Designing a nanobody against 7,8-dihydroneopterin aldolase

The target was a bacterial 7,8-dihydroneopterin aldolase, an enzyme of folate synthesis. The site was a largely helical surface with acidic side chains beside nonpolar ones, and the binder was a 116-residue nanobody. Every structure and binding effect described here was computed, not measured.

Target sequence: MADDIIRIRNMRFYAYHGLFPEENTLGQQFEVDVEILGAFEGWAEHGENPDFTKVEGAVNYPEVYDLVNGIVTGERFGLVESLADRLITSIQDTFGVNRLIVRVRKPNPPVPAQFDGIEVEVSRGLD

Starting nanobody: QVQLVESGGGLVQPRGSLRLSCAASGFTDGILRMSWYRQAPGKEREMVSTIYINAGATNYSDSVKGRFTISRDNAKNTVYLHMNSLKPEDTAVYYCNARRKRTEPWGQGTQVTVSS

The predicted pose of the binder on its target:
Amino acid sequence: MADDIIRIRNMRFYAYHGLFPEENTLGQQFEVDVEILGAFEGWAEHGENPDFTKVEGAVNYPEVYDLVNGIVTGERFGLVESLADRLITSIQDTFGVNRLIVRVRKPNPPVPAQFDGIEVEVSRGLD
Amino acid sequence: QVQLVESGGGLVQPRGSLRLSCAASGFTDGILRMSWYRQAPGKEREMVSTIYINAGATNYSDSVKGRFTISRDNAKNTVYLHMNSLKPEDTAVYYCNARRKRTEPWGQGTQVTVSS
């Protein structure tokens, strides 16, 4: 049985993560996806002006974005895997969500490779 | 119930510094993040800075980034806003705000005036 999903798609940041000196001094674009699994059956009954804090499982997307932005632009990691782990752990702990996926991309890393960049995907609570 | 009390506001000269404090008391378990907002006369209340309690991550509005620093003392349930290089446009009432799972308490505000 498939779960329902909310996706915060392709949050873009300029940041300085990486092991290469060029990455640390010049920076580059990073892209982040967050997916949180849930069940939204029956949620039409909450109507026009629900008390967001009383909707079990509701995700405050502006706050998720704010947390992600703070980490991506305010902290530094050598490995993209470490950044992804920091993000997913922080989202899980801050918002009390149990089943989620985080993807972090370097779309244009400073290497002489011809690919669409790199992407790390981490997950919690999935089978 | 959480109560937030701001302090440290006042009159300061341009390029001066101030430290605001926000002490949280009551049922402080479950605070997800604490923020500083400000409201200048005739303007909407705007976010200044946020600190996420469990993650320790911080965020700043563009207008204060590099000049203001948010920090906290977990033992005292207190969040600070260290304001440096103050400008007249920083003049506002500064409010402390907390987000809990089900509530979002506000402090009563503290006035900061930067005069030249």
């Amino acid at each position: 049985m498939a779960d329902d999903i909310i996706r915060i798609r392709n949050m873009r940041f300029y940041a300085y993560h990486g092991l290469f000196p060029e990455e640390n001094t010049l920076g580059q674009q990073f892209e982040v996806d967050v997916e949180i699994l849930g069940a939204f059956e029956g949620w039409a009954e909450h109507g026009e002006n629900p008390d967001f804090t009383k909707v079990e499982g509701a995700v405050n997307y502006p706050e998720v974005y704010d947390l992600v932005n703070g980490i991506v632009t305010g902290e530094r990691f050598g490995l993209v895997e470490s950044l992804a782990d920091r993000l997913i752990t922080s989202i899980q702990d801050t918002f009390g969500v149990n089943r989620l996926i985080v993807r972090v991309r370097k779309p244009n890393p400073p290497v002489p490779a011809q690919f669409d960049g790199i992407e790390v995907e981490v997950s919690r609570g999935l089978d | 119930q959480v109560q937030l009390v701001e302090s440290g506001g006042g009159l300061v000269q341009p390029r001066g510094s101030l430290r605001l404090s926000c002490a949280a008391s009551g049922f402080t378990d479950g605070i997800l993040r604490m923020s500083w907002y400000r409201q200048a006369p005739g303007k909407e209340r705007e976010m200044v800075s946020t600190i996420y309690i469990n993650a320790g991550a911080t965020n700043y509005s563009d207008s204060v980034k590099g000049r203001f620093t948010i920090s906290r003392d977990n033992a005292k349930n207190t969040v600070y806003l260290h304001m440096n290089s103050l400008k007249p446009e920083d003049t506002a009432v500064y409010y402390c705000n907390a987000r809990r799972k089900r509530t979002e308490p506000w402090g009563q505000g503290t006035q900061v005036t930067v005069s030249s």

Residues are numbered sequentially along each chain, without an antibody numbering scheme. In the starting model, the nanobody's CDR2 loop lay against target D66, L67, G70 and I71 and reached R86, S90, D93 and T94. Nanobody R33 in CDR1 and R99 in CDR3 formed salt bridges with target E63, while nanobody R102 paired with target E56. Each candidate was made from the running best and compared with it, and all mutations were in the nanobody.

1. The first candidate changed Y to M at position 52 and R to E at position 102, and was a far poorer predicted binder. No reliable pose emerged. Y52 had hydrogen-bonded to target D66 and the E63 backbone while resting against L67 and T94. Methionine lacks its ring and hydroxyl, and glutamate at 102 could repel target E56, so either mutation might have been responsible. The starting design was kept.

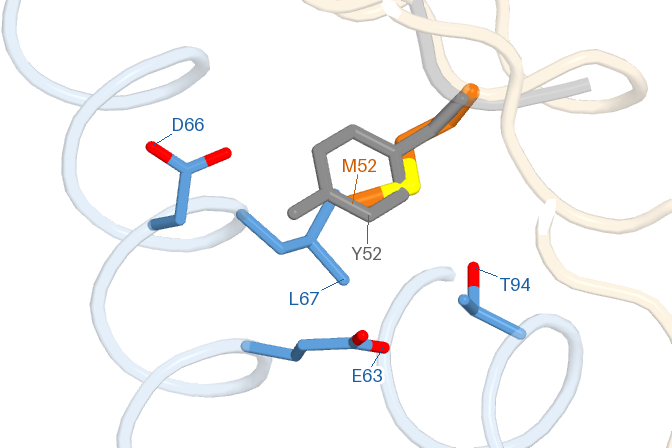
Y to M at position 52, overlaid on the earlier pose near target E63, D66, L67 and T94, with the old side chain gray, the new one orange and target residues blue. The close-ups each come from a single predicted structure, whose polar contacts are dashed; the description keeps to bonds found in a majority of the models.

2. Changing L to F at position 32 and Y to K at position 52 was predicted to impair binding severely, and both were dropped. The complex could not be modelled with confidence. L32 in CDR1 had only grazed target T94. Lysine could in principle pair with target D66, but it offers no broad ring to cover L67.

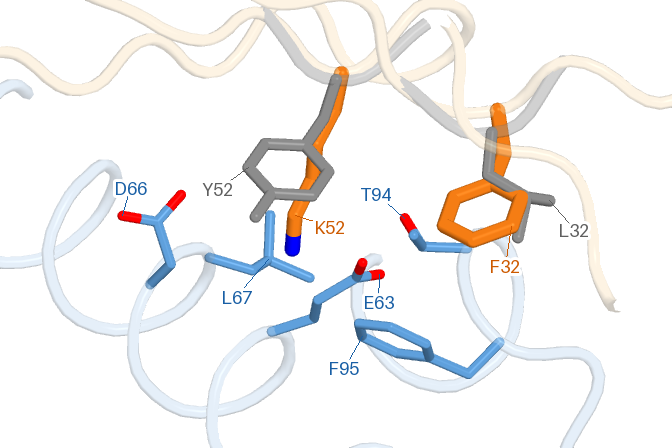
Y to K at position 52 and L to F at position 32, overlaid on the earlier pose near target D66, L67, T94 and F95.

3. With T to S at position 50 and N to F at position 59, both in CDR2, the modelled interaction got weaker, so neither was kept. The pose was uncertain. T50 had made only marginal contact with target D66, whereas N59 had hydrogen-bonded to D66 and N69, bonds that a phenylalanine side chain cannot form.

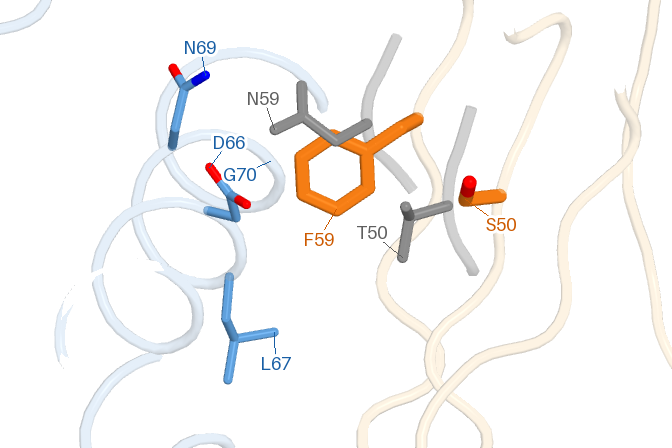
N to F at position 59 and T to S at position 50, with target D66, L67, N69 and G70.

4. The mutations N to K at position 54 and A to V at position 57 gave a better predicted binder, which became the running best. A57 had contacted only target I71, but the larger valine also reached L67 and G70. Nanobody K54 gave up the asparagine's hydrogen bond to the target D93 backbone, and contacts with target T94 and T53 were lost elsewhere. Fuller nonpolar packing at 57 was a plausible explanation, though it was not tested alone.

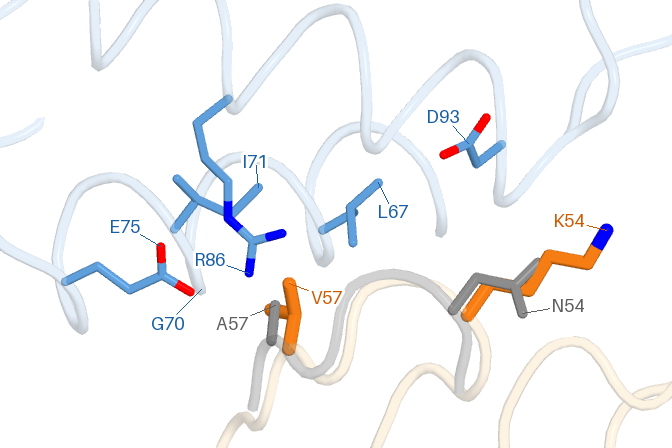
A to V at position 57 and N to K at position 54, with target L67, G70, I71 and D93.

5. Changing Y to W at position 52 and N to S at position 59 left predicted binding about the same, and the running best stood. Tryptophan spread beyond target D66 and L67 to E63, T94 and F95, but lost the tyrosine's hydrogen bond to D66. The short serine lost the asparagine's bonds to D66 too. Added surface may have offset the missing polar contacts.

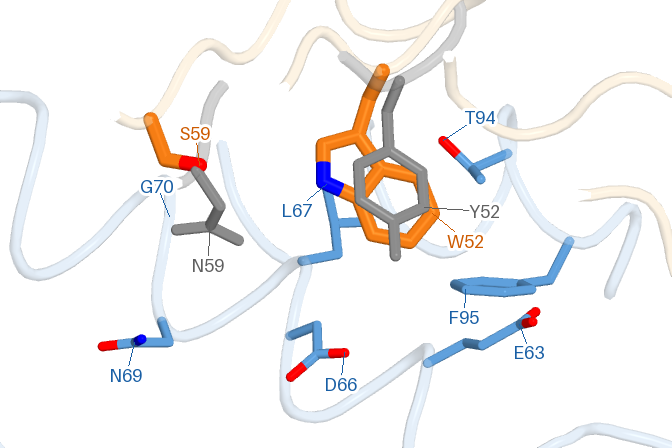
Y to W at position 52 and N to S at position 59, with target E63, D66, L67, T94 and F95.

6. Y to W at position 52, paired with K to R at position 101, made little difference to the modelled interaction and was not adopted. Tryptophan covered the same wider patch. In CDR3, where K101 had brushed target T53, arginine lay against F52 and T53 of the target and bonded to its backbone at F52 and A58. Meanwhile, nanobody R33 switched from target E63 to D66, and nanobody N59 lost a bond to D66. The new contacts apparently came at the expense of old ones.

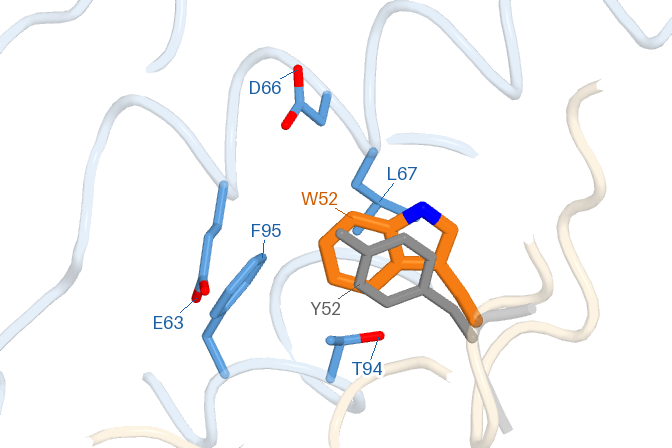
Y to W at position 52, with target E63, D66, L67, T94 and F95.

7. Changing L to I at position 32 and N to R at position 59 was predicted to improve binding, and this candidate became the running best. Isoleucine settled against target F95. Arginine replaced hydrogen bonds to target D66 with a salt bridge and lay along N69 and G70. Elsewhere, nanobody Y52, K54 and R102 gained contacts with target E63, T94 and E56 respectively, while A55 left target S90. Both new side chains suited their neighbors, so the credit could not be divided.

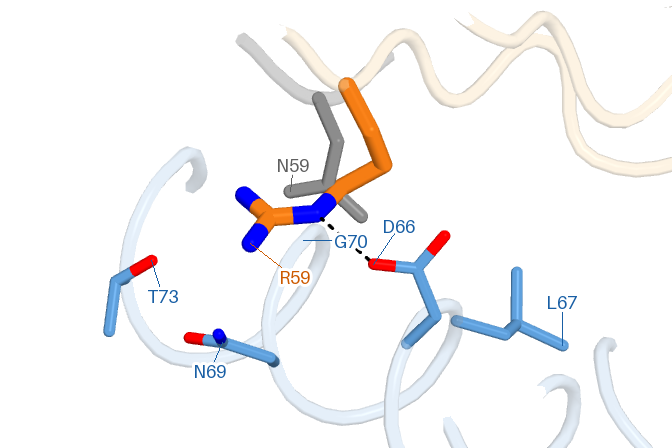
N to R at position 59, with target D66, L67, N69 and G70.

8. The modelled interaction got much weaker with R to V at position 99 and T to I at position 103, and both were discarded. R99 had lain against target E63 and formed a salt bridge, whereas the short, uncharged valine scarcely reached it. Isoleucine lost the threonine's faint contact with target T53. The three contacts gained elsewhere in candidate 7 also disappeared.

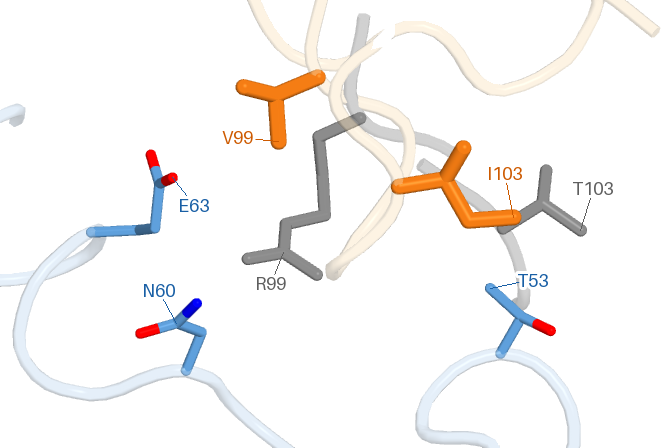
R to V at position 99 and T to I at position 103, with target T53, N60 and E63.

9. A candidate with K to N at position 54 and R to T at position 99 was a much poorer predicted binder and was set aside. Asparagine regained its hydrogen bond to the target D93 backbone but left T94. Threonine hardly met target E63, and contacts with target F95 and E56 vanished. Since N54 had been tolerated in the starting design, the missing charge and reach at 99 seemed the likelier cause.

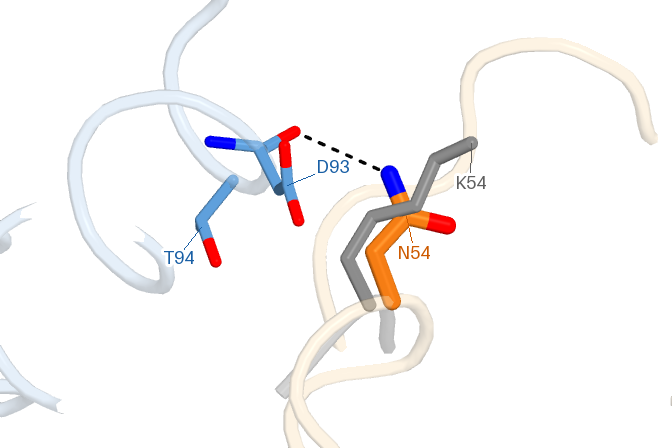
K to N at position 54, with target D93 and T94.

10. Changing K to V at position 54 and V to Y at position 57 was predicted to impair binding greatly, so the running best stayed. No dependable pose was found. Nanobody K54 had rested on target D93 and T94, and V57 on L67, G70 and I71. Tyrosine may have been too bulky so close to the helix, or valine ill suited to the acidic D93.

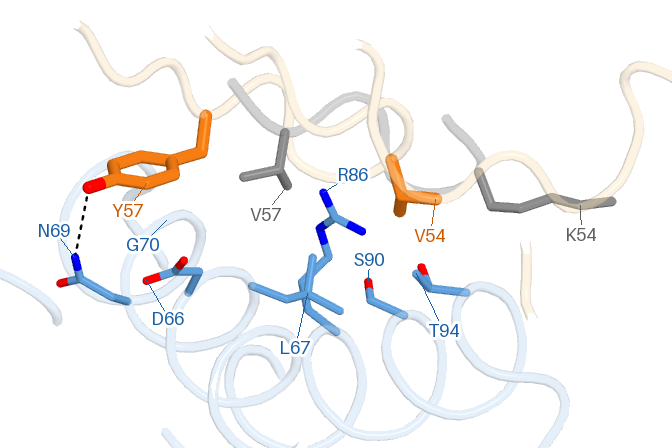
V to Y at position 57 and K to V at position 54, with target L67, G70, R86, S90 and T94.

11. With R to Q at position 99 and T to V at position 103, the candidate was a poorer predicted binder and was not kept. Glutamine still lay against target E63 but could form no salt bridge. Valine made no lasting contact, and the same three contacts were lost elsewhere as in candidate 8. The loss was smaller than with valine or threonine at 99, suggesting that length and charge both mattered there.

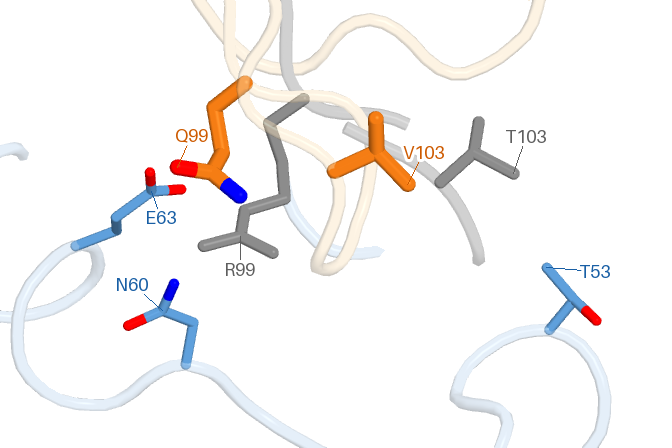
R to Q at position 99 and T to V at position 103, with target T53, N60 and E63.

12. Y to H at position 52 and A to L at position 55 made the modelled interaction far weaker, and both were rejected. The nanobody could not be placed reliably. Histidine's smaller, more polar ring may have covered target L67 poorly. A55 had bonded to target R86 through its backbone, a close approach that leucine might have crowded.

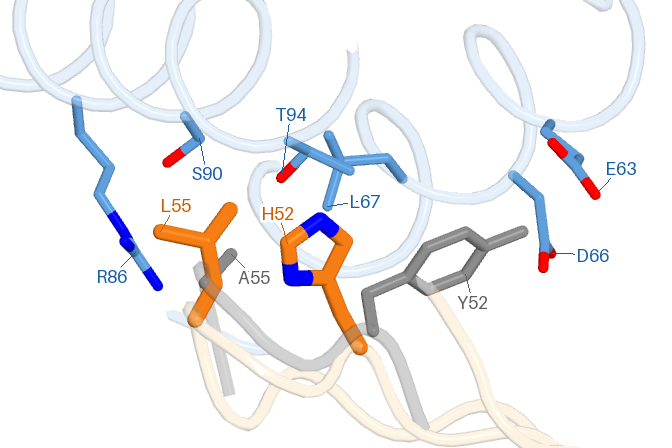
Y to H at position 52 and A to L at position 55, overlaid on the earlier pose near target D66, L67, R86 and S90.

13. Changing R to K at position 33 and R to G at position 100 produced a better predicted binder and a new running best. Lysine preserved both the packing and the salt bridge with target E63. Neither residue at 100 made steady contact with the target, and nanobody Y52 slipped off E63. The contacts did not explain the gain, although glycine may have let CDR3 bend more easily.

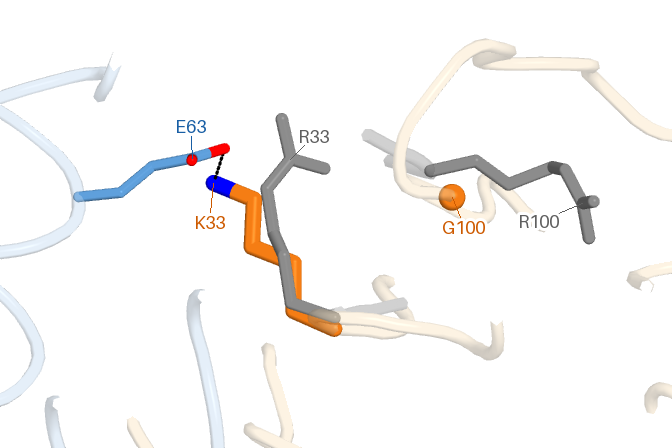
R to K at position 33 and R to G at position 100, with target E63.

14. The modelled interaction was essentially unchanged by K to R at position 33 and R to N at position 102, so the running best remained. Arginine at 33 kept the salt bridge to target E63. At 102, the salt bridge to target E56 gave way to a backbone hydrogen bond with target K54, while the nanobody's own K54 left target T94. Either positive side chain appeared adequate at 33.

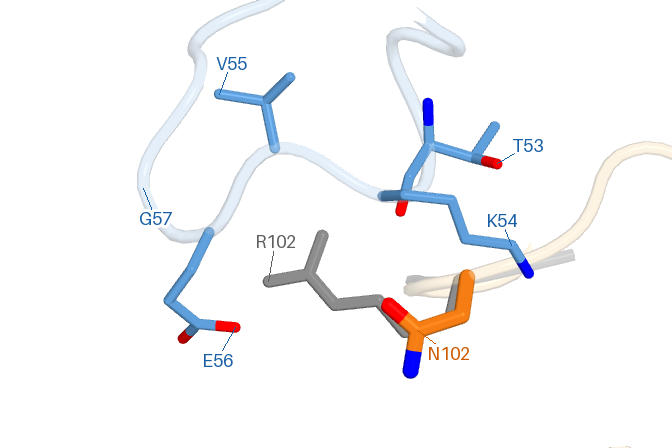
R to N at position 102, with target T53, K54, V55 and E56.

15. Changing R to N at position 102 and T to Q at position 103 gave a comparable predicted binder, which was not adopted. The backbone of N102 bonded to target T53, and Q103 brushed that residue where threonine had made no steady contact. The salt bridge to target E56 had now been removed twice without evident cost, implying that it was dispensable.

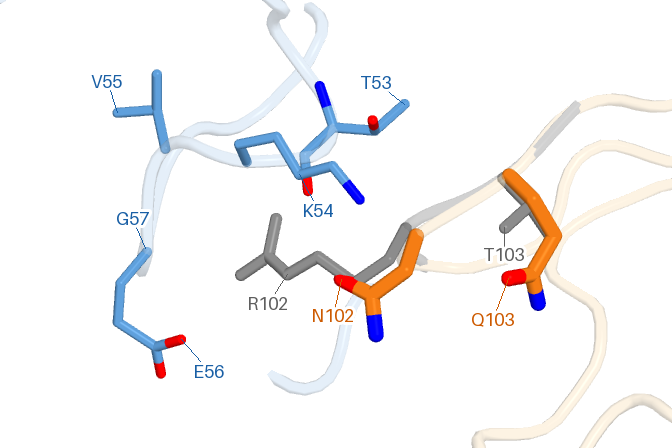
R to N at position 102 and T to Q at position 103, with target T53, K54 and E56.

16. Y to K at position 52 and R to P at position 102 were predicted to impair binding sharply and were not retained. The model gave no trustworthy pose. Lysine again removed the ring from target D66 and L67, as in candidate 2, although proline could also have distorted CDR3.

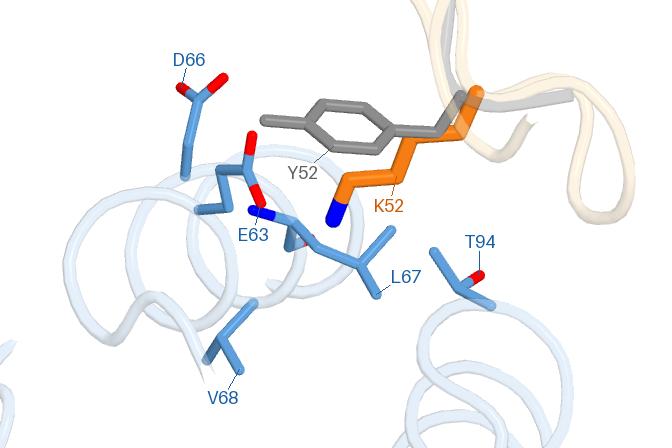
Y to K at position 52, overlaid on the earlier pose near target E63, D66, L67 and T94.

17. Changing A to G at position 55 and R to Y at position 59 yielded a far poorer predicted binder, leaving the running best in place. Its pose was unresolved. Tyrosine could not reproduce the salt bridge between R59 and target D66. Glycine could still bond to target R86 through its backbone, but may have loosened CDR2.

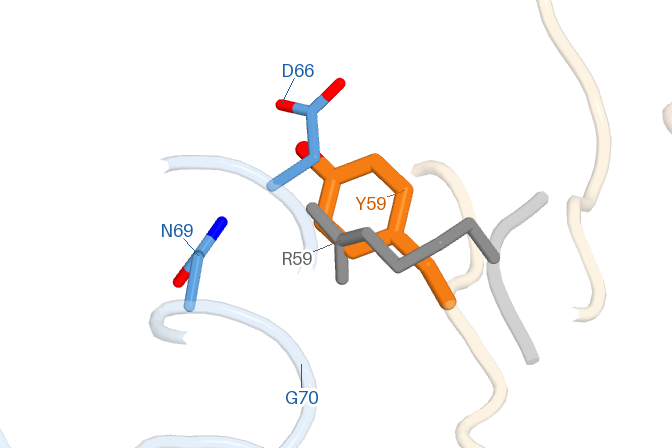
R to Y at position 59, with target D66, N69 and G70.

The overall best was candidate 13, which carried I32, K33, K54, V57, R59 and G100 in place of the starting residues. It was a far better predicted binder than the start, although its modelled interface was only moderately certain.

Final nanobody: QVQLVESGGGLVQPRGSLRLSCAASGFTDGIIKMSWYRQAPGKEREMVSTIYIKAGVTRYSDSVKGRFTISRDNAKNTVYLHMNSLKPEDTAVYYCNARGKRTEPWGQGTQVTVSS

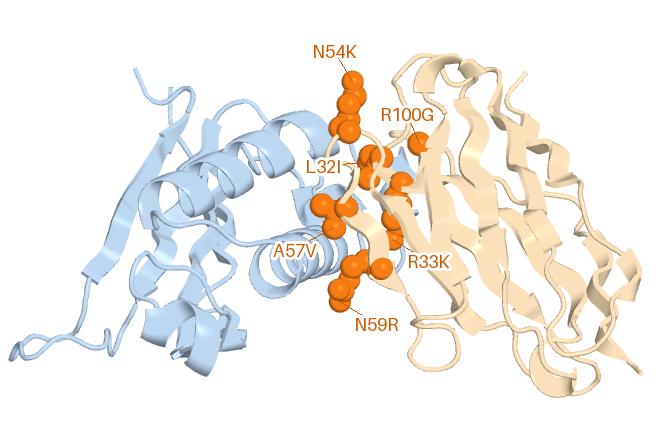
The whole final complex, with the target pale blue, the nanobody pale orange and the side chains that differ from the start as orange spheres.

For this target, the predictions favored positive side chains facing the acidic helix: arginine at nanobody position 99 and lysine or arginine at 33 for target E63, and arginine at 59 for target D66. They also favored a large aromatic residue at 52 over target L67, with tryptophan tolerated in place of tyrosine. Around this core, the best design used valine at 57 against target L67, G70 and I71, isoleucine at 32 against F95, lysine at 54 beside D93 and T94, and alanine at 55 near R86. Position 102 accepted asparagine as well as arginine.

Because mutations came in pairs, the warnings are inferences. The firmest were against uncharged residues at 99 and against methionine, lysine or histidine at 52. Aromatic residues at 57 or 59, and leucine or glycine at 55, also appeared only in poorer predicted binders.